Substitutions in a minibinder against a response regulatory domain-containing protein

The target is a response regulatory domain-containing protein from Pseudomonadota, and the sequence shown may be one domain of it.

Target sequence: MNKPLLLIVDDDALMVDLVSSIGEDAGFDICQTTNSEAFQQAWLTNPPRAIIMDIVMPGMDGMALLLWLSEQNCTTPIILMSGYAGKYLGLAEKLGTATGENIIGTLDKPFNIDKLEVLLEKALQVSES

Starting minibinder sequence: SVPAVKRLIQSIKNLLPEVQALYKDLKEKGEDEDFRAVLKYVIEQLIKKIPRLKAEVERLKIEEANN

Predicted complex (target, then binder):
């Protein structure tokens, strides 16, 4: 009976609020984080059903989180977001795939709400382990 | 599993020259300093990950032999 957990990491609070509203409408409980340390703690405390990750955060945090998730043997579906040119998003997708992550889609900001809804439905169709 | 970790090693080995080539191209053009820093970080981490995964393969082989 528990709602699936959507873990969000994005340093832009307005974006986090928007994504959270869409996630709630799609039937998820939401965990919002705004930095890599908070994300790691949240993941370890209550592994999510799906992840939305902004790749362009201060420092190298987006790429570092993907590598960290690989070390955790994470199989959770991941949706990548970026507000900059698609080169960061393309690199993150290739990195995540090469290191064993389940990248189910990518979103450029500003994103199409319908595309996010489709990706959230796709995440729910991935088998839980 | 040994086959799964070996596939991971091969995937990283396939990606690494692609990222290195992009880094070299941008560096030669003097372009995109911030993205070059990200590329360099990724290259360094992938290079470090290969021997760790190779060691994991050997550890798993030893476990299988001891069972």
């Amino acid at each position: 009976m528990n709602k699936p957990l959507l873990l969000i990491v994005d340093d832009d609070a307005l974006m986090v609020d928007l994504v959270s509203s869409i996630g709630e409408d799609a039937g998820f409980d939401i965990c919002q984080t705004t930095n890599s340390e908070a994300f790691q703690q949240a993941w370890l405390t209550n592994p999510p059903r799906a992840i939305i990750m902004d790749i362009v955060m201060p420092g190298m945090d987006g790429m570092a989180l993907l590598l960290w998730l690989s070390e955790q043997n994470c199989t959770t579906p991941i949706i990548l977001m970026s507000g900059y040119a698609g080169k960061y998003l393309g690199l993150a997708e290739k990195l995540g795939t090469a290191t064993g992550e389940n990248i189910i889609g990518t979103l450029d900001k500003p994103f199409n709400i319908d595309k996010l809804e489709v990706l959230l439905e796709k995440a729910l169709q991935v088998s839980e382990s | 599993s040994v086959p799964a970790v070996k596939r991971l090693i091969q995937s990283i080995k396939n990606l690494l020259p692609e990222v290195q080539a992009l880094y070299k191209d941008l560096k030669e053009k003097g372009e995109d300093e911030d993205f070059r820093a990200v590329l360099k970080y990724v290259i360094e981490q992938l290079i470090k990950k290969i021997p760790r995964l190779k060691a994991e393969v050997e550890r798993l082989k030893i476990e299988e032999a001891n069972n």

All structures and binding effects described here are computed, not measured.

Against the starting binder, which serves as the first parent, the Tyr41Phe design ties on predicted affinity. Tyr41 lies in the binder's second helix and rests against Met60, Met63, Ala64 and Leu67 of the target. Phenylalanine keeps the ring, omits the hydroxyl and meets the same residues. This patch is nonpolar, so the ring probably supplies what is useful and the hydroxyl adds little. The parent is kept.

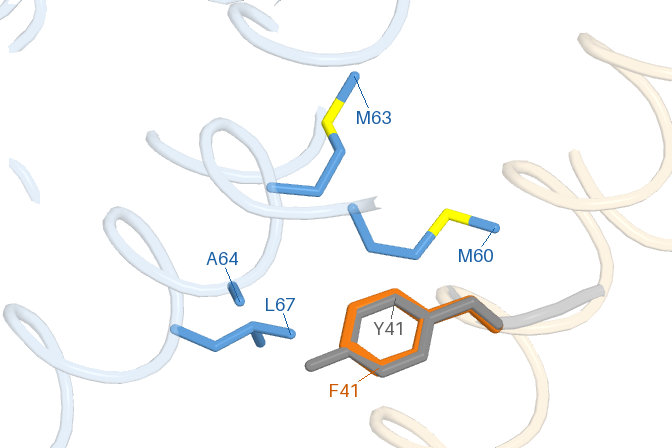
Tyr41Phe beside target Met60, Met63, Ala64 and Leu67, with the old side chain in gray, the new one in orange and the target's residues in blue. The close-ups each come from a single predicted structure, whose polar contacts are dashed; the text goes by what most predictions agree on, which may be fewer bonds.

For Ser11Pro, in the binder's first helix, the computed effect on binding is neutral. Serine and proline both lie against target Ala98. Nearby, binder Ile12 gains contact with Ala98 and binder Leu15 with target Leu95, while binder Leu46 loses its contact with Leu95. Proline usually strains a helix, but no net penalty appears here, and the packing seems only to be redistributed. The substitution is not carried forward.

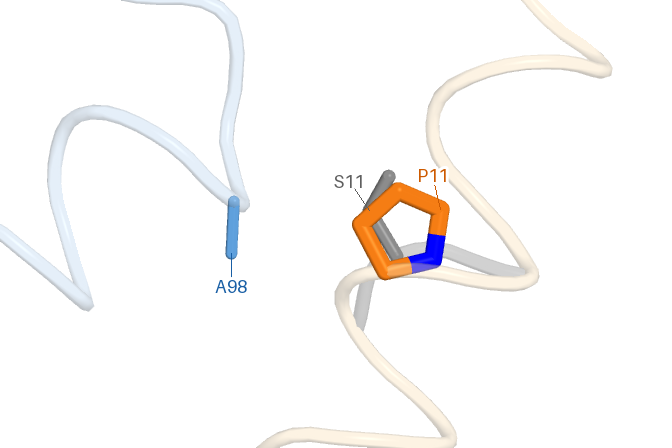
Ser11Pro beside target Ala98.

The Arg52Gln design's predicted affinity for the target decreases. Arg52, in the second helix, only grazes target Glu71, and the shorter, uncharged glutamine makes no lasting contact with the target. Elsewhere, binder Ile12 shifts from target Thr99 to Ala98, binder Val42 gains contact with target Leu91, and binder Glu18 no longer lies closely against target Lys94. Opposite charges attract even without close packing, so the arginine may contribute more than its light contact suggests, although the other shifts could also matter. The parent retains Arg52.

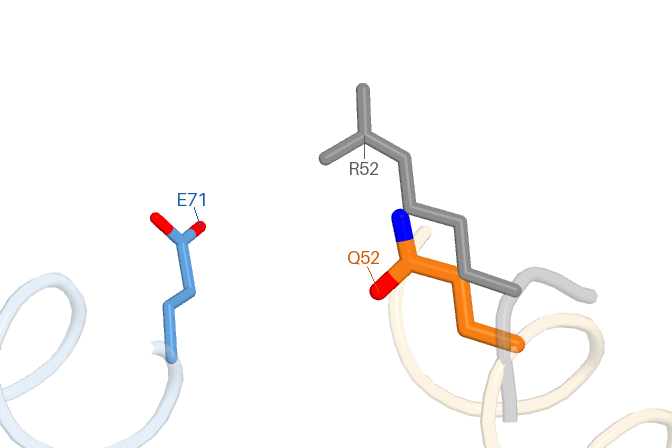
Arg52Gln beside target Glu71.

With Glu18Gln in the first helix, the binder's modelled affinity holds steady. Glu18 lies against target Lys94 and forms a salt bridge with it, whereas glutamine, similar in size but neutral, merely brushes the lysine. The salt bridge therefore appears dispensable. Charge pairs that remain exposed to water often yield little, because each partner is already well solvated. The parent is unchanged.

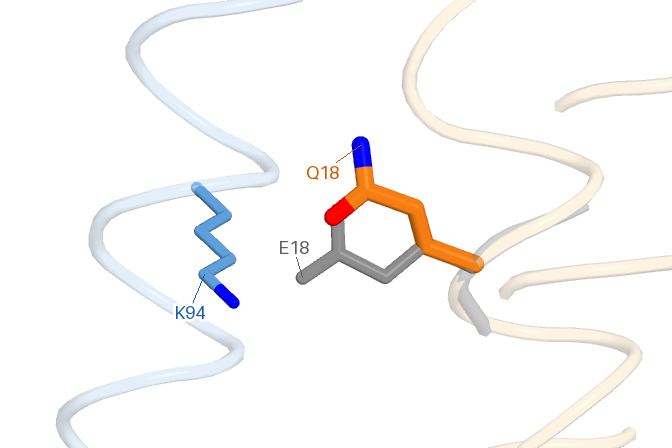
Glu18Gln beside target Lys94.

There is reason to expect that Leu15Phe makes binding to the target stronger. From the first helix, Leu15 contacts target Lys94 and Ala98. Phenylalanine preserves these contacts and extends to target Leu95. In addition, binder Ser11 gains a hydrogen bond to the backbone of Ala98, while binder Glu18 loses its close packing with Lys94. The likely source of the gain is that the larger, flat ring covers more of the nonpolar surface formed by Leu95, Ala98 and the hydrocarbon part of Lys94. This design becomes the parent.

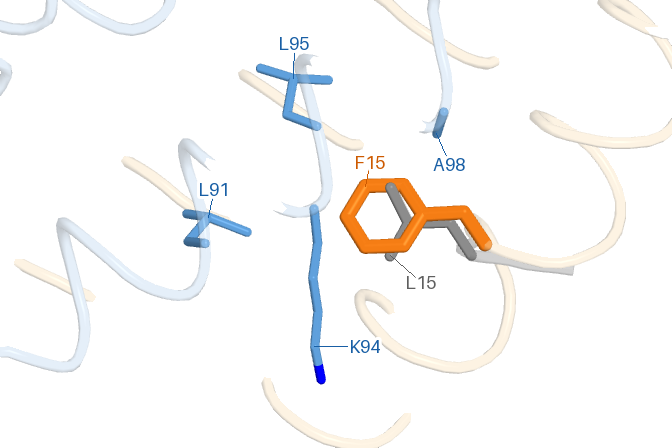
Leu15Phe among target Leu91, Lys94, Leu95 and Ala98.

Pro17Ala leaves the binder's predicted hold on the target tighter than that of the parent. Position 17 is in the first helix, and neither proline nor alanine has a persistent target contact there. The differences appear at other binder residues: Phe15 now also reaches target Leu91, Ser11 loses its packing against target Ala98, and Leu46 loses contact with target Leu95. Proline lacks the amide hydrogen needed for a helical hydrogen bond, whereas alanine favors a helix. A more regular helix may seat Phe15 better, though this is an inference and not a general rule, since proline is tolerated at position 11. The design, carrying Leu15Phe/Pro17Ala, becomes the parent.

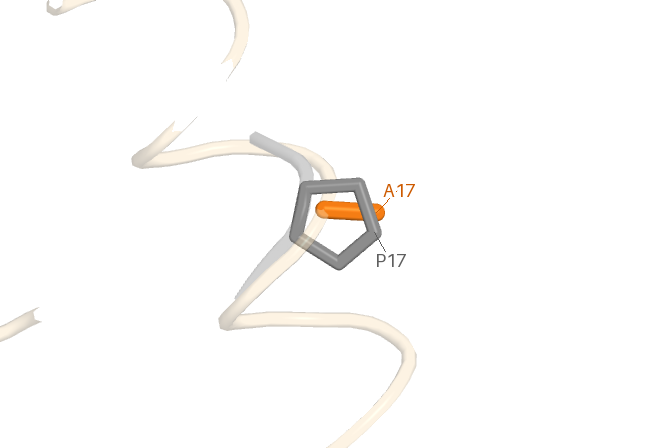
Pro17Ala, with no target residue close enough to be drawn.

Compared with this new parent, the Ala37Val design is level in predicted affinity. Ala37, in the second helix, makes only glancing contact with target Met60, and the same is true of valine. The added methyl groups apparently find little extra surface to cover at this edge of the interface. Alanine stays.

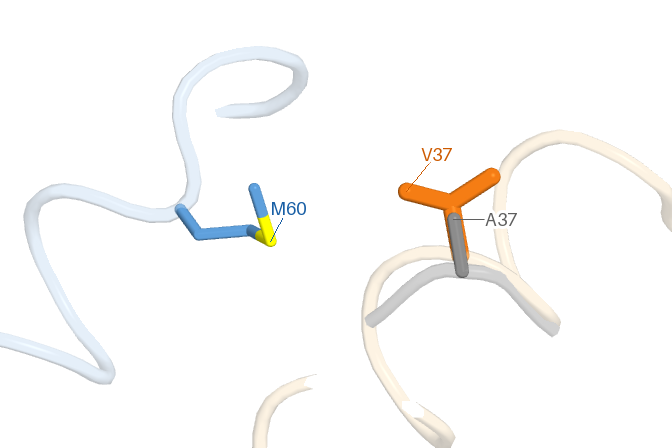
Ala37Val beside target Met60.

For Asp32Glu, the predicted effect is neither favorable nor unfavorable. Asp32 sits in the loop between the binder's helices and forms a salt bridge with target Lys87. Glutamate carries the same charge on a longer side chain and makes the same bridge. A loop residue paired with a flexible lysine can plausibly absorb the difference in length. The parent keeps aspartate.

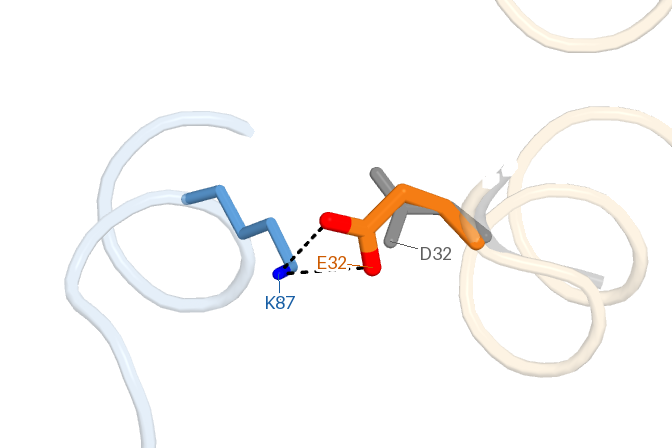
Asp32Glu beside target Lys87.

The Gln45Asn design's computed affinity for the target is maintained. Gln45, in the second helix, lies against target Leu67, and asparagine retains that contact despite being shorter by a methylene group. Both side chains end in a polar amide, and the exact reach of that group seems unimportant. The substitution is not adopted.

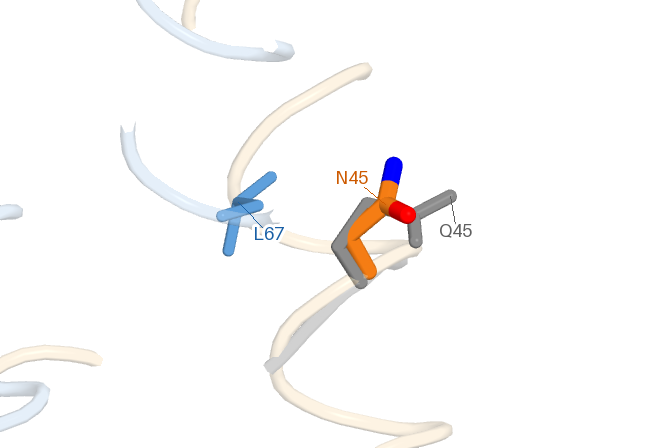
Gln45Asn beside target Leu67.

When the binder is modified by Phe15Trp, its predicted affinity falls sharply. In the parent, Phe15 is bordered by target Leu91, Lys94, Leu95 and Ala98. With tryptophan, the binder cannot be placed reliably on the target, so its new contacts cannot be described. The double ring may be too bulky for a site that accommodates leucine and suits phenylalanine, but this explanation is tentative without a dependable structure. Phe15 is retained.

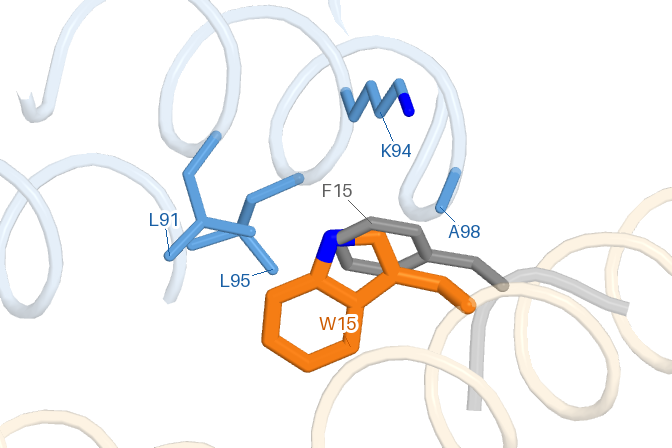
Phe15Trp with target Leu91, Lys94, Leu95 and Ala98.

Leu8Ile is expected to make binding neither stronger nor weaker. Leu8, in the first helix, contacts target Thr99, and isoleucine does so too, while binder Ser11 recovers its packing against target Ala98. The two side chains are equal in size and similarly hydrophobic, and this site appears indifferent to where the chain branches. The parent remains as it is.

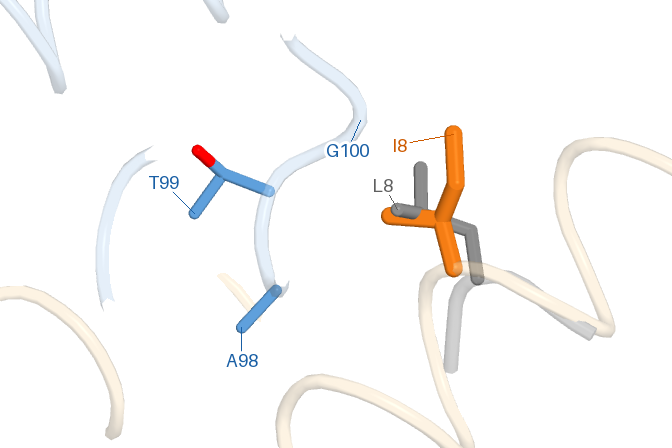
Leu8Ile near target Ala98, Thr99 and Gly100.

Glu18Arg leaves the modelled hold on the target looser than the parent's. The salt bridge between binder Glu18 and target Lys94 disappears, and arginine establishes no stable target contact in its place. Binder Leu46 regains contact with target Leu95, which does not make up the difference. Loss of the bridge alone is an unlikely explanation, because glutamine also removes it and is neutral in the earlier parent. More probably, a positive charge is unwelcome next to the positive Lys94. Glutamate stays.

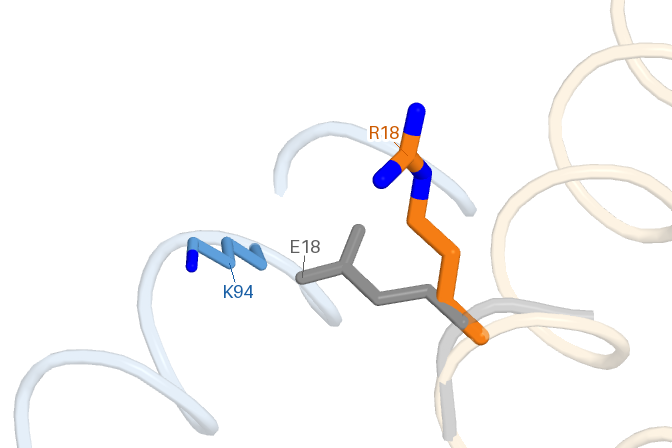
Glu18Arg beside target Lys94.

Against the parent, the Phe15Tyr design loses on predicted affinity. Tyrosine keeps the contacts with target Lys94, Leu95 and Ala98, but replaces the packing against target Leu91 with a hydrogen bond to that residue's backbone. Binder Leu46 again touches Leu95. The new hydrogen bond may not repay the cost of drawing a hydroxyl out of water into a largely nonpolar site, or the added length may displace the ring. Together with the leucine and tryptophan results, this suggests a narrow preference for a nonpolar ring of phenylalanine's size. The parent is kept.

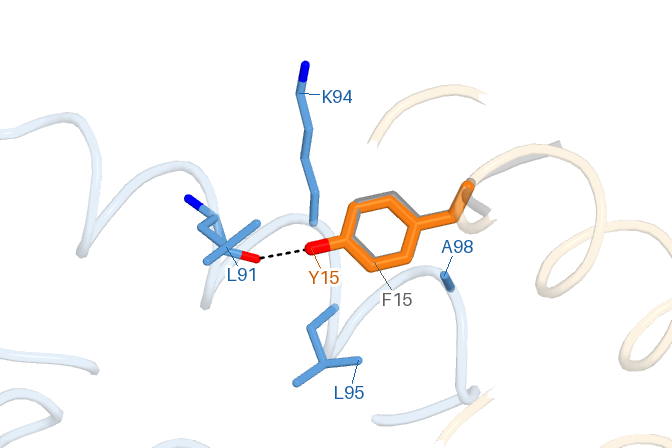
Phe15Tyr among target Leu91, Lys94, Leu95 and Ala98.

For Gln45Leu, the computed effect on binding is strongly unfavorable. Leucine keeps the contact that glutamine makes with target Leu67 and adds target Met63. Around it, binder Lys49 gains contact with Leu67 but loses its salt bridge to target Glu71, and binder Val42 loses contact with target Leu95 as binder Leu46 gains it. Since both glutamine and asparagine are accepted here, the branched, nonpolar leucine may be shifting the second helix into a poorer arrangement. The contacts do not fully explain the size of the loss, but they show that added hydrophobic contact need not improve a design. Gln45 is retained.

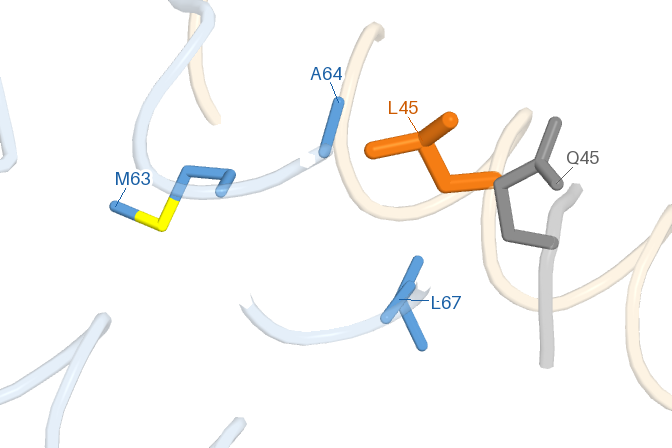
Gln45Leu near target Met63, Ala64 and Leu67.

The Phe35Val design's predicted affinity decreases markedly. Phe35, near the start of the second helix, spreads across target Lys87, Tyr88 and Leu91. Valine only skims Lys87 and Tyr88 and does not reach Leu91, and binder Tyr41 also loses contact with target Met60. Valine is hydrophobic but appears too small to cover this surface, which suggests that the phenyl ring anchors this end of the interface. The parent keeps Phe35.

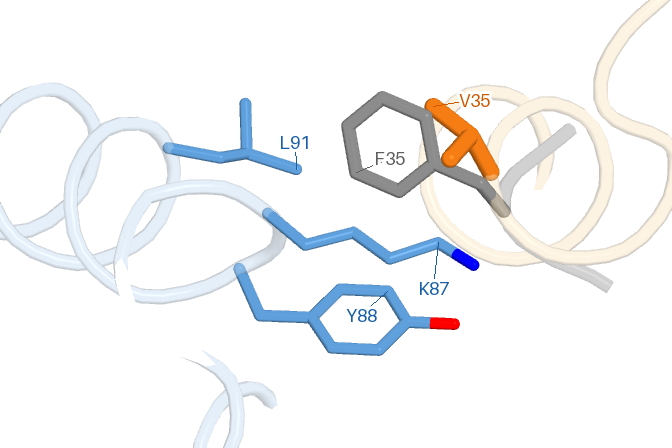
Phe35Val beside target Lys87, Tyr88 and Leu91.

With Lys27Ser, the binder's computed affinity stays about the same. Position 27 lies near the end of the first helix, and neither lysine nor serine engages the target in a sustained way. Removing this positive charge, unlike that of Arg52 near target Glu71, has no evident cost. The substitution is not carried forward.

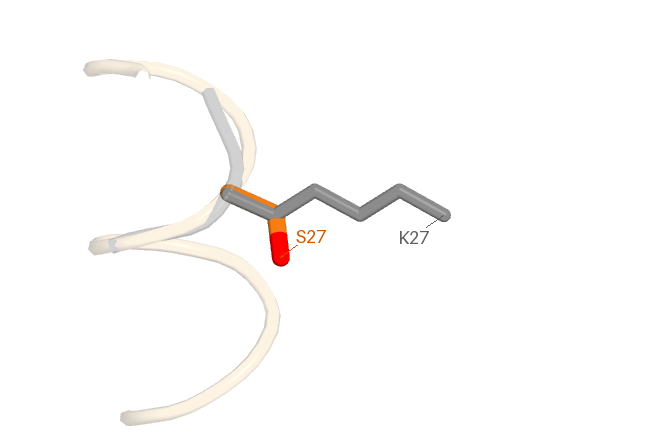
Lys27Ser, with no target residue close enough to be drawn.

The best design overall is Leu15Phe/Pro17Ala. Its interface is modelled with confidence, and it is predicted to bind far better than the starting binder.

Final minibinder sequence: SVPAVKRLIQSIKNFLAEVQALYKDLKEKGEDEDFRAVLKYVIEQLIKKIPRLKAEVERLKIEEANN

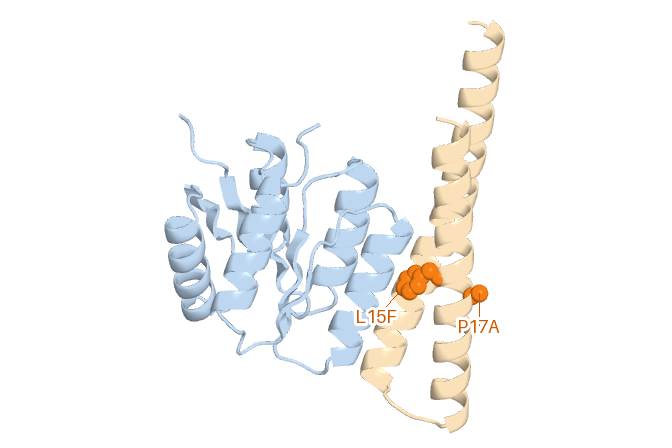
The whole final complex, with the target in pale blue, the binder in pale orange and the side chains that differ from the start, Phe15 and Ala17, as orange spheres.

The predictions favor a binder that covers the target's nonpolar helical surface with side chains of well-matched size. Phenylalanine is preferred at binder position 15, against target Leu91, Lys94, Leu95 and Ala98, and a large ring serves position 35, against target Lys87, Tyr88 and Leu91. Either tyrosine or phenylalanine suits position 41, over target Met60, Ala64 and Leu67, and either leucine or isoleucine suits position 8, against target Thr99. Binder Ile12, Val38, Leu39 and Val42 complete the modelled hydrophobic face, although their requirements are untested. Away from the contact surface, alanine is favored over proline at position 17.

Around this core, the predictions favor charges that complement the target. Binder Lys49 and Arg52 both form salt bridges with target Glu71 in the final model, and either acidic residue at position 32 pairs with target Lys87. Position 18, beside target Lys94, can be glutamate or glutamine, and position 45 is best left as a polar amide. The changes to avoid, on these predictions, are above all tryptophan at 15, valine at 35 and leucine at 45, followed by tyrosine at 15, arginine at 18 and glutamine in place of Arg52.